Designing a minibinder against an Avibacterium terminase small subunit

How can a small helical protein grip a surface that is partly charged, partly greasy and partly made of loops? This site on the terminase small subunit from Avibacterium combines helices bearing arginine, lysine and asparagine with an N-terminal loop containing methionine, proline and leucine. A binder has to compensate polar groups for the water they lose while fitting closely against nonpolar ones.

Target sequence: MPRLRSEELTPRKAAFVQKYIELGNAAEAYRATHANAANMQPHSLRARASNLINDYRVYYRIKDLIAEKRKRGEKLPHFNGRPEFNEE

Starting binder, 94 residues: MPGMSRREKRRVKRRAKRLAEREVERAIREIERDPSTSDAEVSRIFKRIIARLRRWVAANAAPDIPEDLIFELIDYVEDKLEELLMYRRRERAQ

Backbone model:
């Protein structure tokens, strides 16, 4: 039985978080980190990316990284479709 | 036979998810019984699960099942594989 602690991210999810912070676009971040994305119709890609961002460990890791970068004055992209991430 | 009703589609989706869960659970038990199983062998076992799930969906889902069902199942299996490999690495470090 896999026994990850509740806050740990698997490598693919961790890679998604990093790409999302870089790109500001969930579908493109999913495409960059998931090999099966090459075979997806656009609506399926958007659905899979949305499901991943709503994973609570992914979501709160993203929020934490955004807050850290803002605290350090680092540049962030515009986050498409997520106004809560664009608020300072 | 014409396309499935909305209720029938939900039933097939639930069956597919339960199958994926059972396949992963069985694989984990098999791997845990043999400590000599390599990470490469673990990955091959999980790839075979994905192949079986693709065949099951092709046989049991009408063409009007939402396309993303198989992608959802693949993501589930691959996420579980990554979790297992992380657990195995941590166990070897203790």
């Amino acid at each position: 039985m896999p026994r990850l602690r509740s806050e740990e991210l698997t490598p693919r999810k961790a890679a998604f978080v990093q790409k999302y912070i870089e790109l500001g676009n969930a579908a493109e971040a999913y495409r960059a980190t998931h090999a099966n994305a090459a075979n997806m119709q656009p609506h399926s890609l958007r659905a899979r990316a949305s499901n991943l961002i709503n994973d609570y460990r992914v979501y709160y890791r993203i929020k934490d990284l955004i807050a850290e970068k803002r605290k350090r004055g680092e540049k962030l992209p515009h986050f498409n479709g997520r106004p809560e991430f664009n608020e300072e | 036979m014409p396309g499935m009703s909305r209720r029938e589609k939900r039933r097939v989706k639930r069956r597919a998810k339960r199958l994926a869960e059972r396949e992963v659970e069985r694989a984990i038990r098999e791997i845990e019984r043999d400590p000599s199983t390599s990470d490469a062998e673990v990955s091959r076992i999980f790839k075979r699960i994905i192949a079986r799930l693709r065949r099951w969906v092709a046989a049991n889902a009408a063409p009007d099942i939402p396309e993303d069902l198989i992608f959802e199942l693949i993501d589930y299996v691959e996420d579980k594989l990554e979790e297992l490999l992380m657990y195995r690495r941590r166990e070897r470090a203790q």

All the structures and effects described here come from a structure prediction model, and no binding has been measured. Each step changes the current lead, which is initially the starting binder. Residues belong to the binder unless identified as the target's.

What happens with asparagine in place of Asp34, in a loop, and valine in place of Leu84, in helix 3? Computed binding goes up, and this becomes the current lead. Position 34 makes no lasting target contact in either form. Leu84 only grazes target Pro2, whereas valine rests against it. A better nonpolar fit is plausible, but the two changes cannot be credited separately.

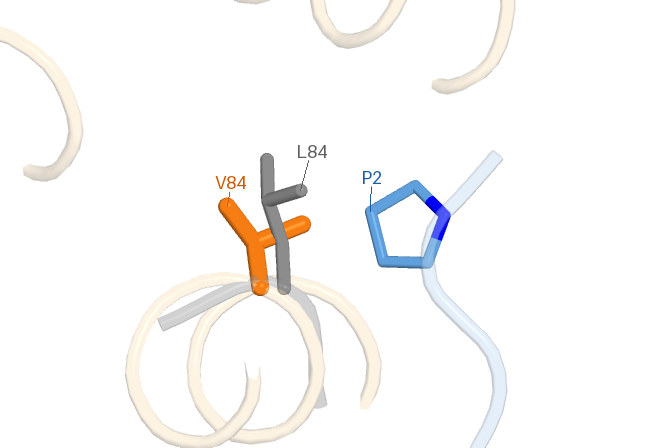
Valine in place of Leu84 beside target Pro2, with the old side chain gray, the new one orange and the target blue. Dashes in these pictures mark polar contacts in a single prediction; the text goes by what most predictions agree on, which may be fewer bonds.

How does glutamine in place of Glu72, in helix 3, fare? It is predicted to be tolerated, without gain, so the current lead stays. Both side chains lie against target Arg48, suggesting that this contact does not depend on a negative charge.

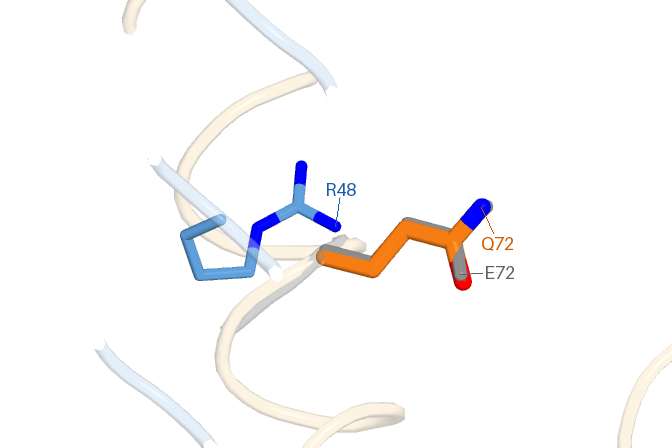
Glutamine in place of Glu72, with target Arg48.

What about tyrosine in place of the neighboring Phe71? The calculation favors it, and it is kept. The ring still meets target Met40 and Arg48, now touches target Ser44, and replaces simple contact with target Asn39 by a hydrogen bond to its backbone. Binder Asp75 also gains a hydrogen bond to target Asn36. The hydroxyl probably helps by adding polar bonding while preserving the aromatic surface.

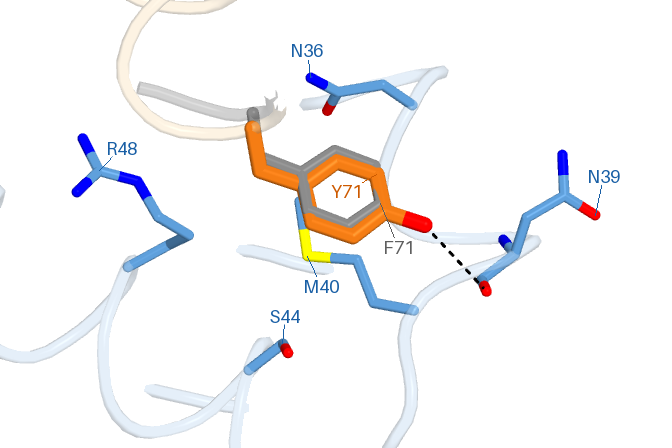
Tyrosine in place of Phe71 among target Asn36, Asn39, Met40, Ser44 and Arg48.

What follows from asparagine in place of Glu67 and tryptophan in place of Glu82, both in helix 3? Computed binding drops sharply, and the pair is discarded. In the current lead, Glu67 touches target Gln41, while Glu82 lies along target Thr10, Pro11 and Arg12, holding that arginine by a backbone hydrogen bond and a salt bridge. The variant cannot be placed reliably on the target. Bulky, uncharged tryptophan could not reproduce those bonds, making it the likelier cause.

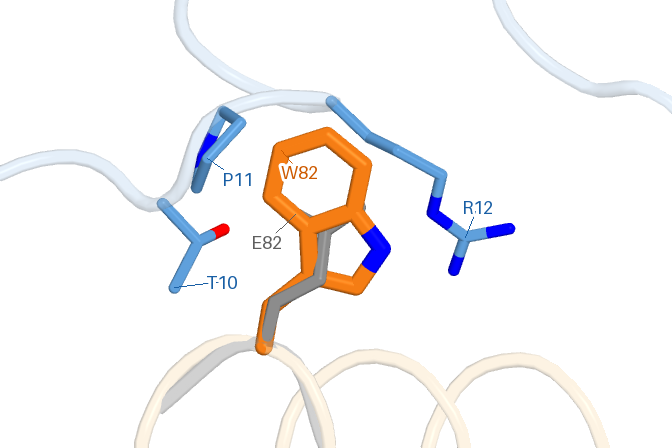
Tryptophan in place of Glu82, overlaid on the earlier pose with target Thr10, Pro11 and Arg12.

How does helix 3 take aspartate in place of both Glu72 and Glu91, with arginine in place of both Met86 and Tyr87? The set is strongly disfavored by the calculation and is dropped. Beforehand, Glu72 touches target Arg48, Met86 covers target Leu4, Thr10 and Pro11, Tyr87 meets target Met1 and Pro2, and Glu91 has no stable partner. Afterward, no dependable complex emerges. The arginines may be poor substitutes against this largely nonpolar patch.

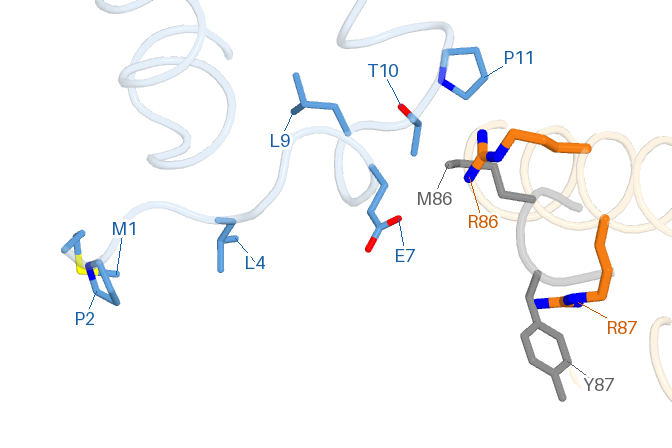
Arginine in place of Met86 and Tyr87, near target residues including Met1, Pro2, Leu4, Thr10 and Pro11.

What is the effect of aspartate in place of Glu78 and proline in place of Arg90, in the same helix? They are predicted to be very damaging, and neither is kept. The original residues form salt bridges with target Arg12 and Glu8, respectively, and the variant's position is uncertain. Aspartate has less reach and proline disrupts helical hydrogen bonding, so either could contribute.

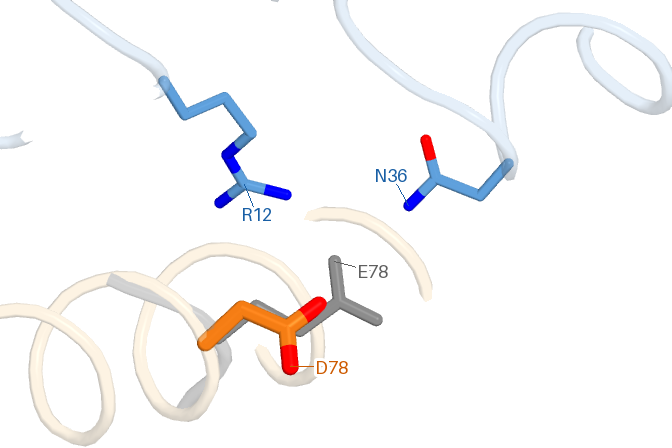
Aspartate in place of Glu78, with target Arg12 and Asn36.

And glutamine in place of Tyr71 with proline in place of Asp75, also in helix 3? This is expected to be a far weaker binder and is set aside. Asp75 normally forms salt bridges with target Arg12 and Arg48, a backbone hydrogen bond with the former, and hydrogen bonds to target Tyr30 and Asn36. The variant has no convincing placement. Losing that network, losing the ring at 71 and distorting the helix are all possible reasons.

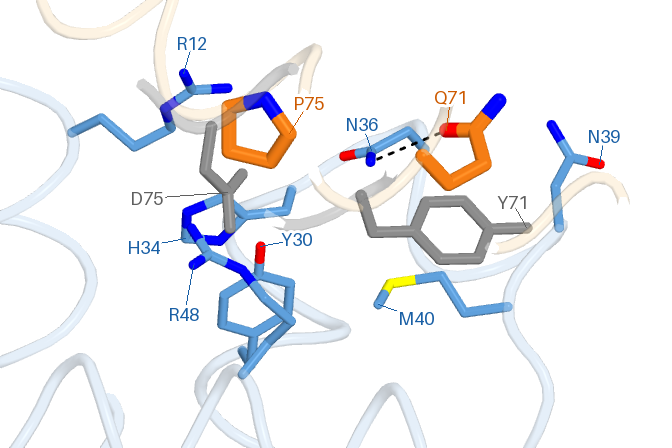
Glutamine in place of Tyr71 and proline in place of Asp75, near target residues including Arg12, Tyr30, Asn36, Met40 and Arg48.

Does anything shift with proline in place of the binder's Met1 and leucine in place of Glu32, in helix 1? Computed binding stays about level, and neither is adopted. The binder's first residue, in a loop, remains without a steady partner. Position 32 trades contact with target Met1 for target Pro2, apparently an even exchange.

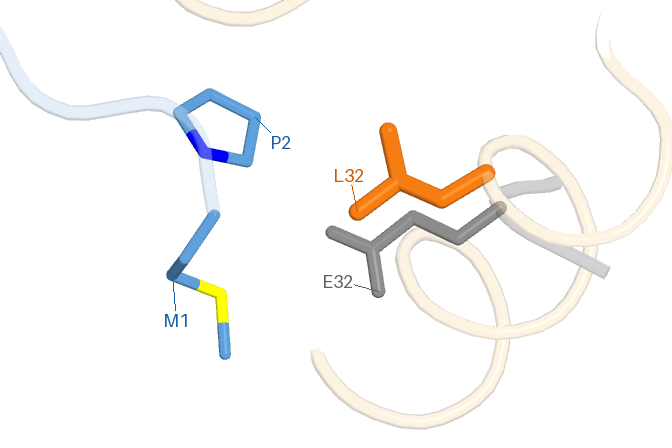
Leucine in place of Glu32, with target Met1 and Pro2.

What does alanine in place of Asp79, in helix 3, do? It is computed to be highly unfavorable, so aspartate stays. Asp79 forms a salt bridge with target Arg12, and with alanine the model finds no trustworthy arrangement. Since this is the only change, the carboxylate appears important even though other acids engage the same arginine.

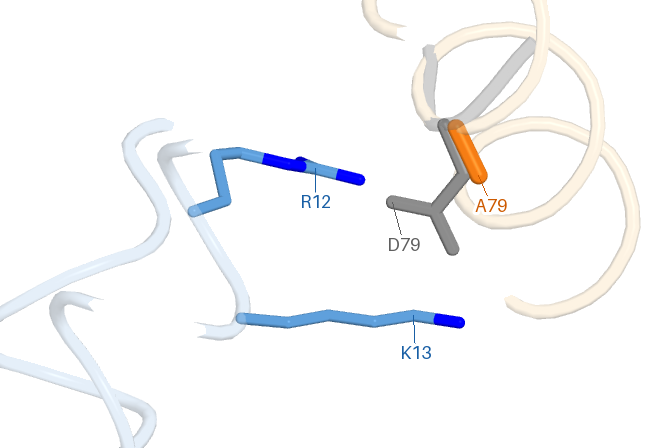
Alanine in place of Asp79, overlaid on the earlier pose with target Arg12 and Lys13.

How do tyrosine in place of Glu78 and lysine in place of Arg89, both in helix 3, compare with the current lead? They are predicted to be advantageous and are carried forward. Position 78 gives up its salt bridge to target Arg12 and lies against that residue instead, while Asp75 gains close contact with target Tyr30. Position 89 has no regular partner either way. Aromatic rings pair well with arginine's flat charged group, which may explain the gain.

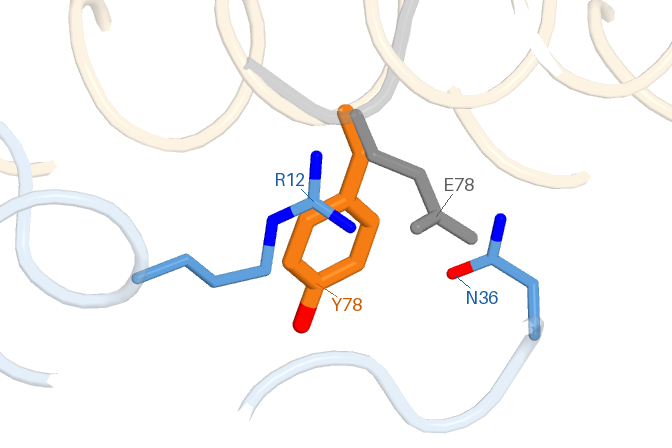
Tyrosine in place of Glu78, with target Arg12 and Asn36.

What, then, of serine in place of Tyr78? Computed binding goes down, and tyrosine is retained. Serine scarcely reaches target Arg12. Ile74 and Asp75 lose their packing against target Asn36 and Tyr30, respectively, although Tyr71 now touches target Asn36 and Glu82 hydrogen-bonds to target Thr10. Both side chains carry a hydroxyl, so tyrosine's advantage probably lies in its ring and reach.

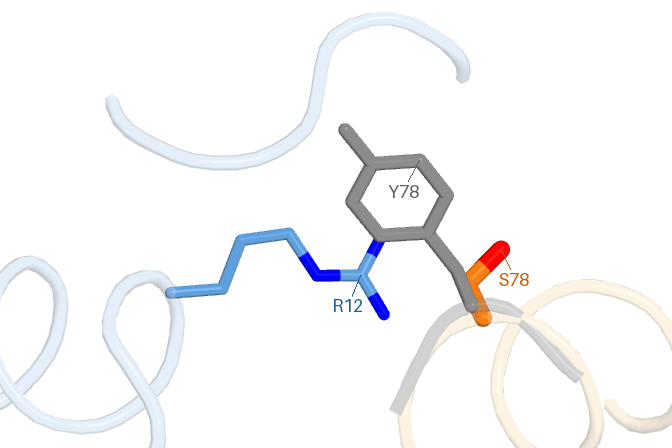
Serine in place of Tyr78, with target Arg12.

What results from glutamine in place of Glu32 in helix 1, plus histidine in place of Asp75, lysine in place of Asp79 and aspartate in place of Glu83 in helix 3? The calculation heavily disfavors the combination, which is abandoned. In the current lead, Glu32 brushes target Met1 and Pro2, Glu83 touches target Leu4, and the two aspartates together pair with target Arg12, Lys13 and Arg48. The variant's contacts cannot be assigned. Removing those aspartates and facing a basic patch with lysine likely matters most, consistent with the result for alanine at 79.

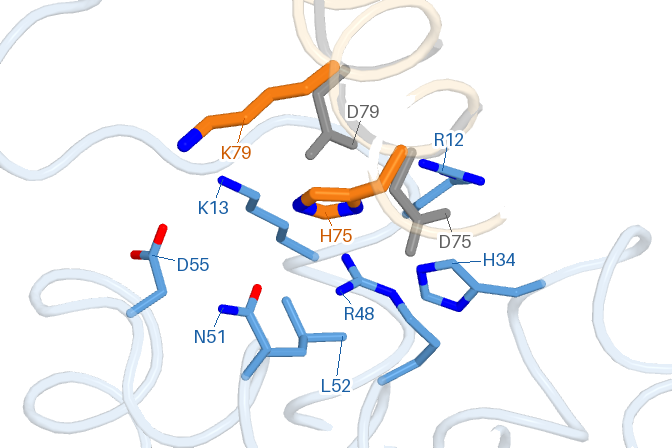
Histidine in place of Asp75 and lysine in place of Asp79, overlaid on the earlier pose near target residues including Arg12, Lys13, His34 and Arg48.

Where do asparagine in place of Glu83 and glutamate in place of Tyr87 leave the design? Computed binding falls steeply, so the current lead stands. These helix 3 positions had rested on target Leu4 and Pro2, respectively, and no reliable pose remains. A shorter polar side chain and an acid replacing a ring may cover those nonpolar residues poorly.

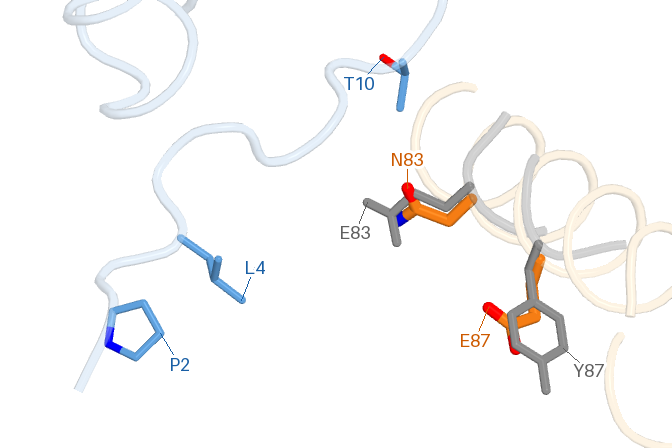
Glutamate in place of Tyr87 and asparagine in place of Glu83, with target Pro2, Leu4 and Thr10.

What happens with leucine in place of Glu32 in helix 1, lysine in place of Ser43 in helix 2, and threonine in place of Ile74 and methionine in place of Leu81 in helix 3? The result is expected to be a stronger binder and becomes the current lead. Leu32 settles against target Pro2, which glutamate only skimmed, and Thr74 maintains contact with target Asn36. Positions 43 and 81 make no persistent contact. Target Leu4 loses Met86 but gains Ile28, and its backbone accepts a hydrogen bond from Arg90, which releases target Glu8. Leu32 brought no gain in its earlier pairing, so the credit belongs to the group.

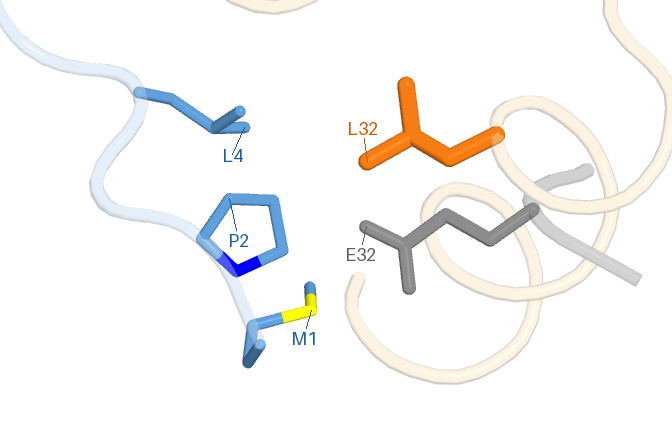
Leucine in place of Glu32, with target Met1, Pro2 and Leu4.

How about tryptophan in place of Arg29, in helix 1, with glutamine in place of Asp75? The pair is predicted to be severely damaging and is not kept. Arg29 hardly contacts target Met1, whereas Asp75 links target Arg12, Tyr30, Asn36 and Arg48. The variant is not confidently docked. Glutamine can hydrogen-bond but cannot form salt bridges, so lost charge is a reasonable explanation, though tryptophan may contribute.

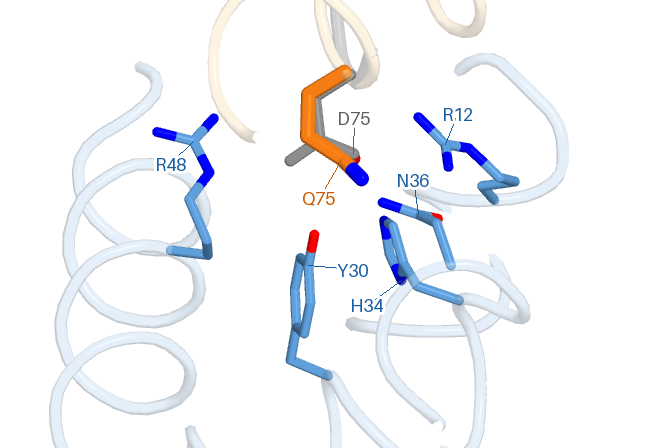
Glutamine in place of Asp75, overlaid on the earlier pose with target Arg12, Tyr30, His34, Asn36 and Arg48.

Does leucine in place of Arg88, in helix 3, make a difference? It is computed to be roughly neutral, and arginine stays. Neither residue holds a contact with the target.

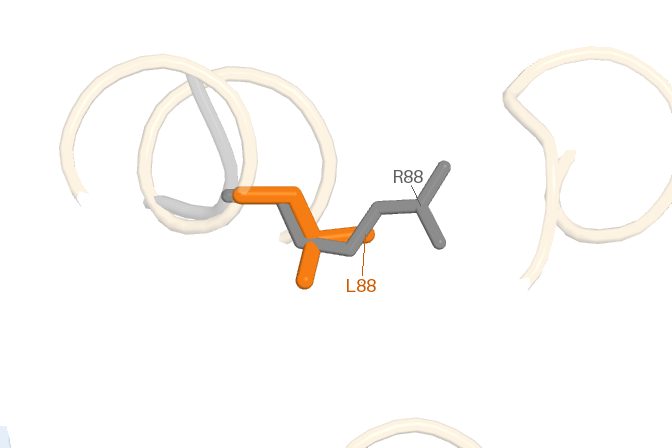
Leucine in place of Arg88, with no target residue near enough to draw.

What comes of lysine in place of Ala51, in helix 2? Computed binding is essentially unchanged, and the current lead remains. Neither side chain engages the target steadily, which probably explains why the added charge is tolerated.

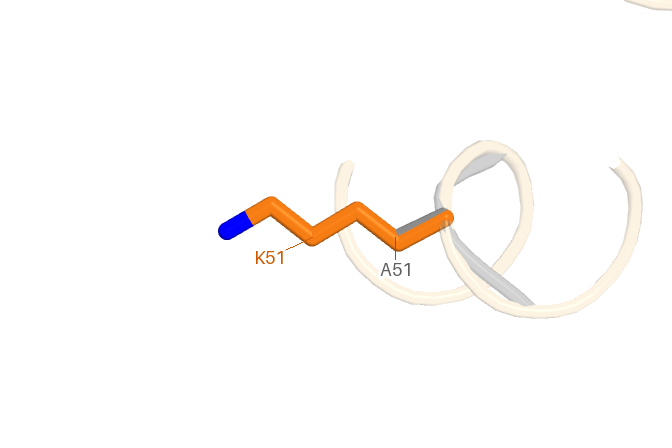
Lysine in place of Ala51, with no target residue within drawing range.

How does arginine in place of Glu82, in helix 3, fare? It is strongly disfavored by the calculation and is rejected. Glutamate fits against target Thr10, Pro11 and Arg12 and accepts a hydrogen bond from the Arg12 backbone, while the variant has no well-defined placement. As with tryptophan earlier, a larger side chain unable to accept that bond seems unsuitable, and positive charge may add repulsion.

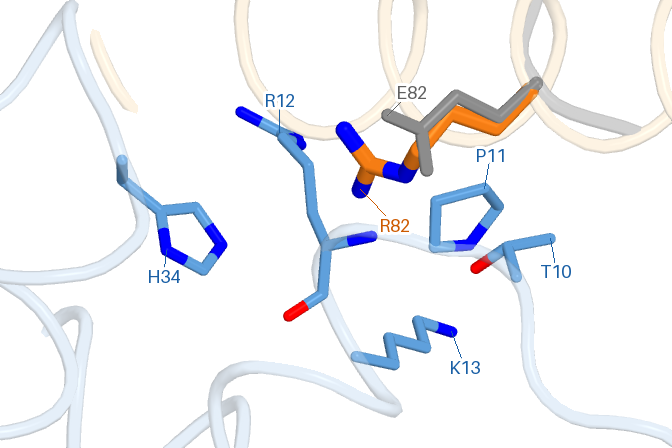
Arginine in place of Glu82, overlaid on the earlier pose with target Thr10, Pro11, Arg12, Lys13 and His34.

The best design overall comes from the fourteenth step and is predicted to bind far better than the start. It carries Leu32, Asn34, Lys43, Tyr71, Thr74, Tyr78, Met81, Val84 and Lys89, and its interface is modelled with confidence.

Final sequence: MPGMSRREKRRVKRRAKRLAEREVERAIREILRNPSTSDAEVKRIFKRIIARLRRWVAANAAPDIPEDLIYELTDYVYDKMEEVLMYRKRERAQ

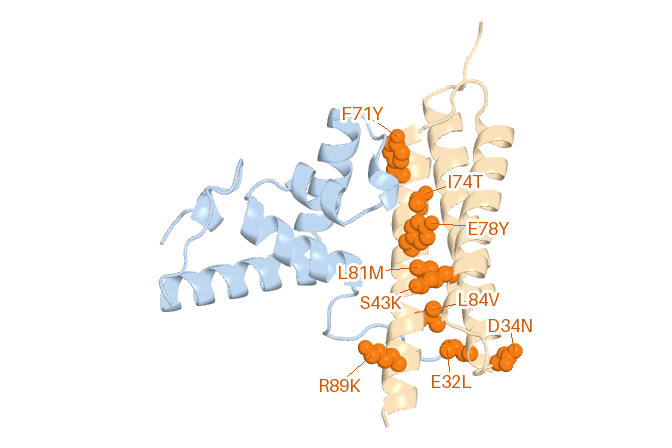
The whole final complex, with the target pale blue, the binder pale orange and side chains that differ from the start as orange spheres.

The predictions favor a helix 3 that presents acids to the target's basic patch: Asp75 between target Arg12 and Arg48, Asp79 against target Arg12 and Lys13, and Glu82 at the backbone of target Arg12. Single changes support Asp79 and Glu82, while the case for Asp75 rests on its contacts and on combined changes. Beside these acids, tyrosine is favored at 71, against target Met40, Ser44 and Arg48, and at 78, against target Arg12.

Along the target's N-terminal stretch, the favored design offers mainly nonpolar or aromatic side chains, Ile28, Leu32, Met86 and Tyr87, with Arg90 hydrogen-bonding to target Leu4 and Ser6. Positions 51, 72 and 88 tolerate the single changes tried. The predictions argue against neutralizing or reversing the three central acids and against shrinking Tyr78 to serine. Less directly, they also discourage charged residues at 86 and 87 and proline within helix 3.